User: The target is an MmcQ/YjbR family DNA-binding protein from Microbacteriaceae: MAVLDDVRALGAELERSYHAYVRGRLKFRVGQMVYVAFSLDEAVMGFAFPKEERAALVAGNPRKFQMPSESELRFNWVHADLAVLKPSEARELVVDAWRMVVPAKLARAYDLAHPTGPH

The starting nanobody, numbered sequentially along its chain, is: QVQLQESGGGTVQPGGSLKLSCSAAPEFTLSSYVVGWFRQAPGQEREFVAGIGRSGTLLYYADSVKGRFTISRDNAMNAVYLQMNSVKAEDTAVYYCAATRGPLSSVLRGDLSYWGQGTQVTVSS

Reply: All structures and binding effects here are inferred by computation, not observed.

User: Rate L58→A with L59→F in the binder's CDR2: helps, hurts, or neutral?

Reply: It hurts predicted binding badly. In the parent sequence, meaning the best design so far, L58 rests against target F65, E89 and L93, and L59 has a backbone hydrogen bond with target N61. The variant has no reliable bound model, and this pair alone cannot show which change is responsible.

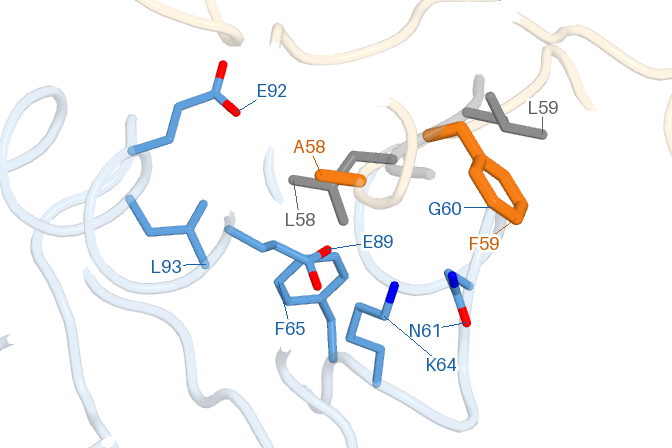
Binder L58→A and L59→F near target N61, F65, E89 and L93, with old side chains gray, new ones orange and target residues blue. Dashes in these pictures mark polar contacts in a single prediction; a bond that most other predictions lack is treated as absent in the text.

User: With L59→I in CDR2 and L108→W in CDR3, would the binder hold the target more firmly?

Reply: Yes, more firmly, by prediction, and both changes enter the parent sequence. W108 keeps leucine's contacts with target E53 and A56 and also reaches L57, plausibly because its broad ring covers more of that helix. I59 has no lasting target contact, giving up the bond to N61. Binder Y60 gains a hydrogen bond to the target L57 backbone and contact with G60, while binder T57 loses its bond to target K64. Neither change can take sole credit.

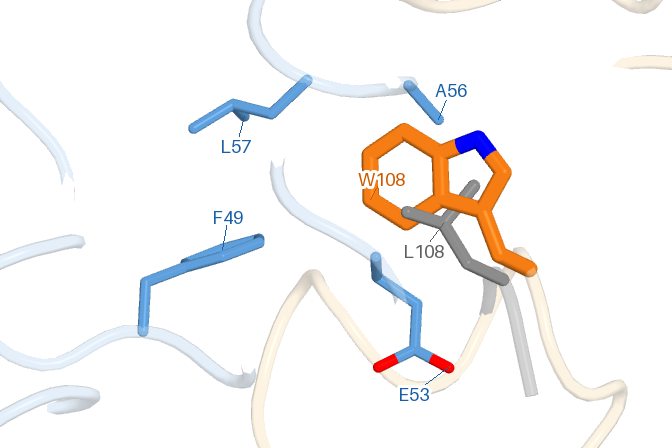
Binder L108→W beside target F49, E53, A56 and L57.

User: Does L58→A alone give the target a stronger partner than the parent sequence?

Reply: No, a far weaker one is predicted, with no dependable placement on the target. Alanine's single methyl group probably cannot cover the hydrophobic patch that leucine meets at target F65 and L93.

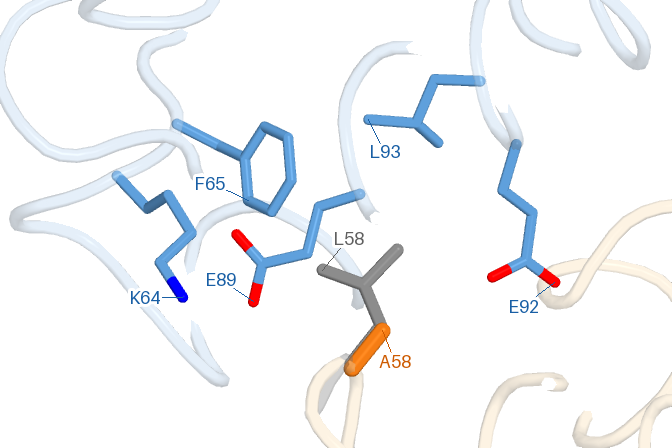
Binder L58→A, laid onto the earlier design's pose, near target F65, E89 and L93.

User: I only have budget for variants that improve binding. Does L58→V qualify?

Reply: It doesn't; predicted binding drops sharply, and the bound arrangement is uncertain. Valine is hydrophobic too, but it is shorter and branches next to the backbone, so it may fall short of target F65 and L93.

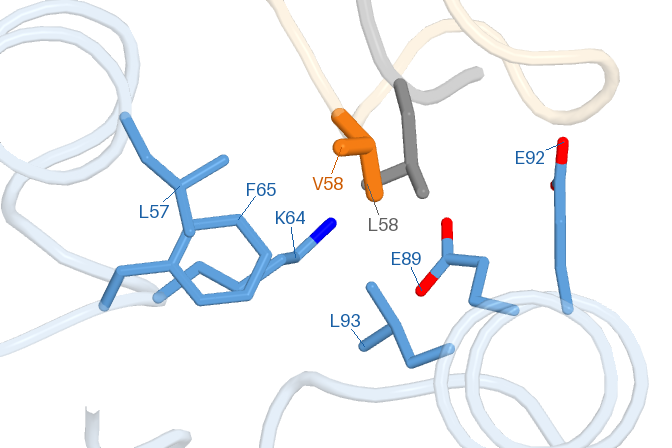
Binder L58→V near target F65, E89 and L93.

User: How does P103→Y in CDR3 rate: helpful, harmful, or neutral?

Reply: Very harmful, as modelled. Binder P103 lies against target D96, and the variant yields no trustworthy complex. Proline's rigidity may shape the loop, or tyrosine may be too bulky here.

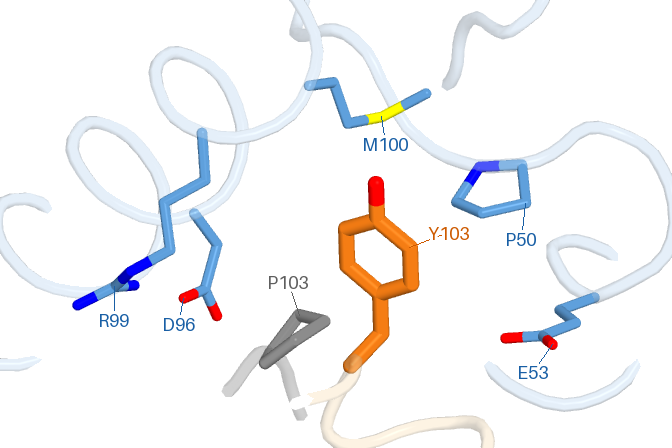
Binder P103→Y near target D96, R99 and M100.

User: Would R54→S in CDR2 with R101→G in CDR3 make the binder hold on more firmly?

Reply: No, much less firmly, the prediction says. In the parent sequence, R54 forms salt bridges with target E92 and D96 and a backbone hydrogen bond with E92. Binder R101 has a backbone hydrogen bond with target R99, and it lies against D111 and bonds to that residue's backbone. The variant cannot be placed reliably. Losing either long side chain could matter, as could glycine's flexibility.

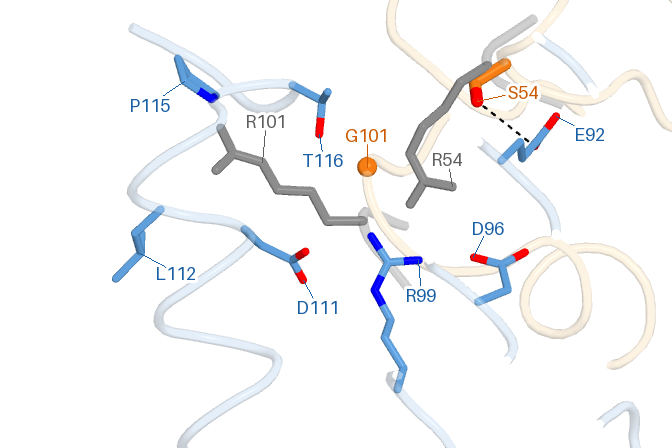
Binder R54→S and R101→G near target E92, D96, R99 and D111.

User: Could you check whether L58→M makes a stronger partner?

Reply: It makes a much weaker one, by computation, with no convincing bound structure. Methionine is long and hydrophobic, yet fares poorly like alanine and valine. The patch at target F65, E89 and L93 seems to need leucine's particular combination of reach and branching.

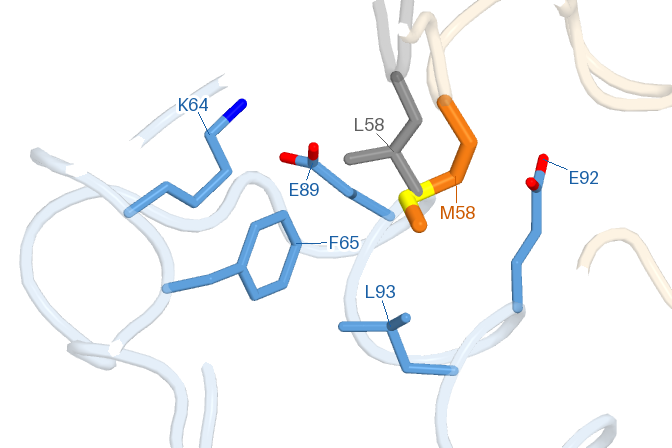
Binder L58→M near target F65, E89 and L93.

User: Does Y60→L in CDR2 earn a place in my budget?

Reply: It doesn't; expected binding goes down. L60 still touches target L57, but loses tyrosine's hydrogen bond to that backbone and its contact with target G60. A flat ring may fit this helix better. Elsewhere, binder R54 loses its salt bridge to target D96, and binder R101 lets go of D111. New contacts from binder S55 and L58 to target E92, and from I59 to target N61, apparently do not compensate.

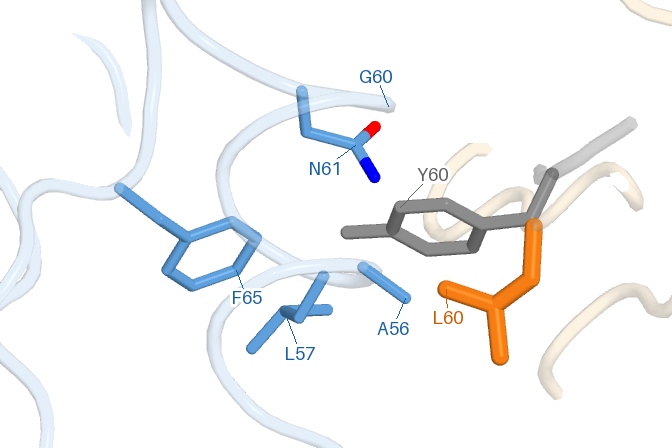
Binder Y60→L beside target A56, L57, G60 and N61.

User: Rate R54→H together with R109→Y in CDR3: helps, hurts, or neutral?

Reply: It hurts severely in the prediction. Both arginines pair with acidic target residues in the parent sequence, R54 with E92 and D96, and R109 with E53. Tyrosine is uncharged and histidine mostly so, which may weaken the attraction. No credible complex emerges, and the two effects cannot be separated.

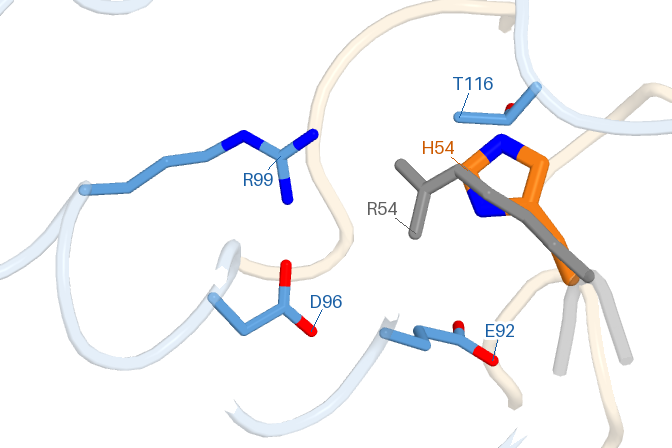
Binder R54→H near target E92, D96 and R99.

User: If the binder carried just R101→F, would it grip more firmly?

Reply: No, its modelled grip is far weaker. F101 still touches target D111, but the hydrogen bonds with R99 and the D111 backbone disappear. Phenylalanine's side chain cannot donate hydrogen bonds, and bulk alone appears to be a poor substitute for arginine's polar tip.

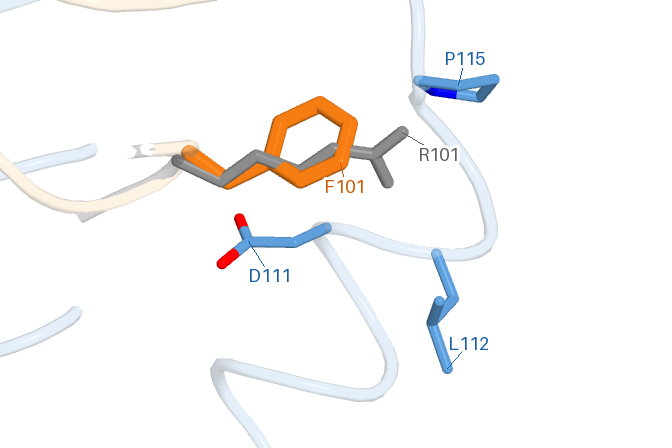
Binder R101→F near target D111, L112 and P115.

User: Does S105→W in CDR3 offer the target a stronger partner?

Reply: Yes, a stronger partner is predicted, and W105 joins the parent sequence. Serine touches only target F49 and P50, whereas tryptophan also reaches E53, D96 and M100. Its large ring probably fills a partly hydrophobic space that serine leaves open. The gain comes even though binder R54 loses its salt bridge to target D96.

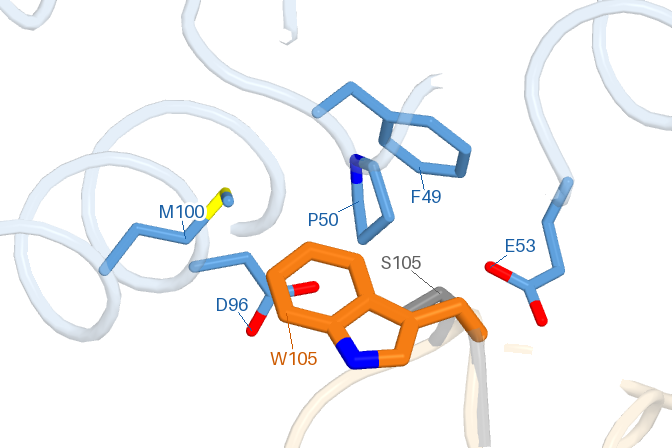
Binder S105→W among target F49, P50, E53, D96 and M100.

User: Does W105→S with W108→R qualify as an improvement worth paying for?

Reply: It doesn't; computed binding falls. S105 touches target F49, P50 and E53 but no longer D96 or M100. R108 adds a salt bridge with target E53 and keeps A56, but misses L57. Binder Y60 also loses its bond to target L57 and contact with G60, and binder T29 leaves target T116. The new charge pair seemingly cannot replace the packing of the two rings.

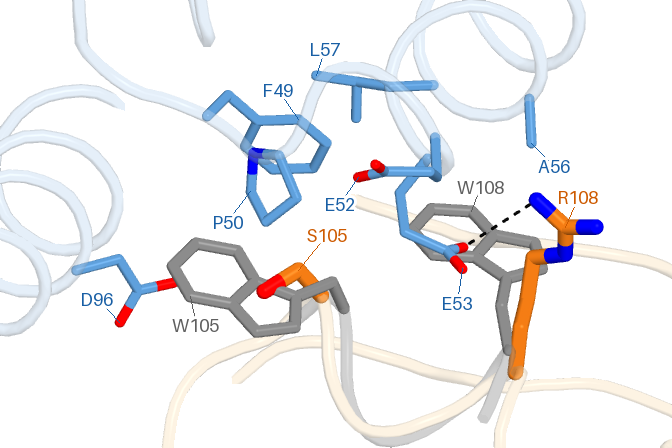
Binder W105→S and W108→R near target F49, P50, E53, A56 and L57.

User: Does R54→K with Y60→F help, hurt, or make no difference?

Reply: It helps predicted binding, so the parent sequence takes both changes. K54 keeps the packing and backbone hydrogen bond with target E92, loses the salt bridge, and remains near the like charge of target R99. F60 stays against target L57 and G60, but drops the A56 contact and the hydrogen bonds to L57 and N61. Binder S55 gains a hydrogen bond to target E92, while binder T29 parts from target T116. These are mostly losses, so the contacts do not readily explain the improvement, and neither change is isolated.

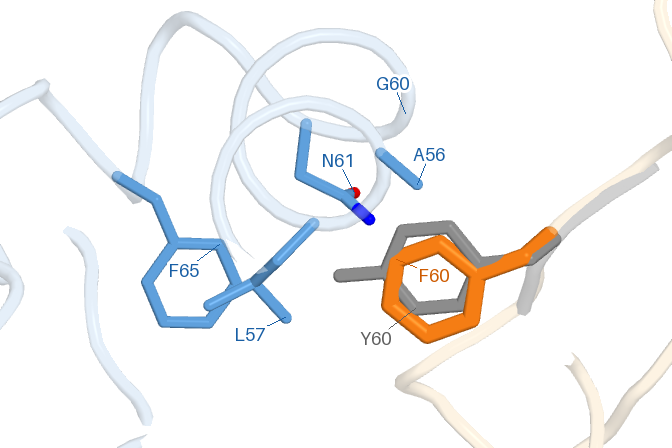
Binder Y60→F beside target A56, L57, G60 and N61.

User: Would K54→Y with S55→V in CDR2 give a firmer hold?

Reply: No, a looser one is expected. Y54 keeps the contacts with target E92 and adds P118. V55 sits against target S88, E89 and E92, but serine's hydrogen bonds with E92 are gone. Losing those bonds, or lysine's positive charge, may be costly beside this acidic helix.

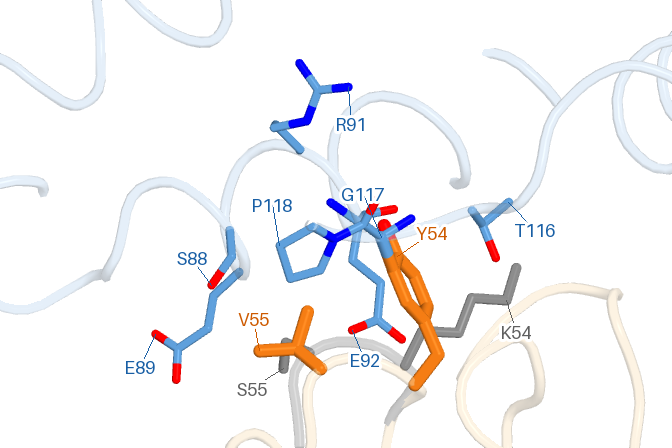
Binder K54→Y and S55→V near target S88, E89, E92 and P118.

User: Is a variant with T57→V in CDR2 and R101→S a stronger partner than the parent sequence?

Reply: No, a weaker one, as predicted. V57 touches target E89 but lacks threonine's hydroxyl and loses the hydrogen bond. S101 retains the backbone bond with target R99, but loses arginine's packing against D111 and P115 and its bonds to the H114 and P115 backbones. Either change could account for the decline.

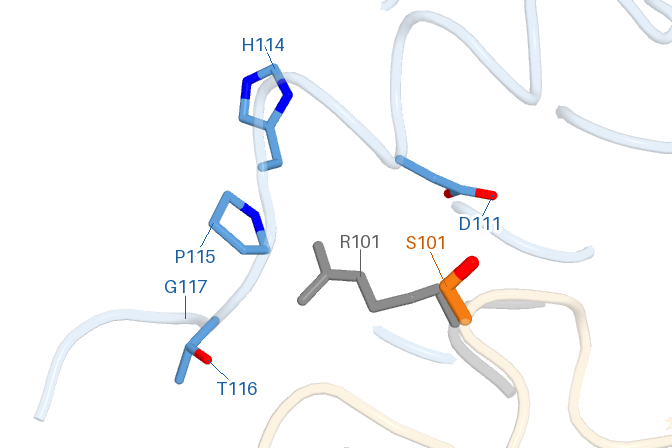
Binder R101→S near target D111, H114 and P115.

User: Which design is best overall?

Reply: The one carrying R54→K, L59→I, Y60→F, S105→W and L108→W is predicted to bind far better than the start, with a confidently modelled interface: QVQLQESGGGTVQPGGSLKLSCSAAPEFTLSSYVVGWFRQAPGQEREFVAGIGKSGTLIFYADSVKGRFTISRDNAMNAVYLQMNSVKAEDTAVYYCAATRGPLWSVWRGDLSYWGQGTQVTVSS

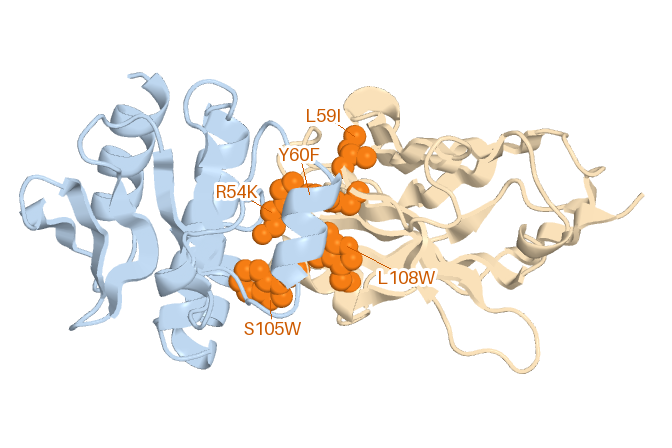
The whole final complex, with the target pale blue, the binder pale orange and side chains that differ from the start as orange spheres.

User: What does this target want from a binder?

Reply: The predictions favor closely fitting hydrophobic side chains bordered by polar ones. The clearest cases are binder L58 against target F65 and L93, binder W105 spanning target F49, P50 and M100, binder P103 beside target D96, and binder R101 reaching the target backbone around H114 and P115. Aromatic rings at binder positions 60 and 108 appear to suit the helix around target L57, though the evidence for W108 comes from paired changes.

Along the acidic surface, the models favor binder S55 and T57 hydrogen bonding to target E92 and E89, and positive residues at binder positions 54 and 109 near target E92 and E53, again on paired evidence. They argue against shortening or reshaping L58, putting tyrosine at 103, replacing R101 with phenylalanine, removing the aromatic rings, or stripping CDR2 of its polar contacts.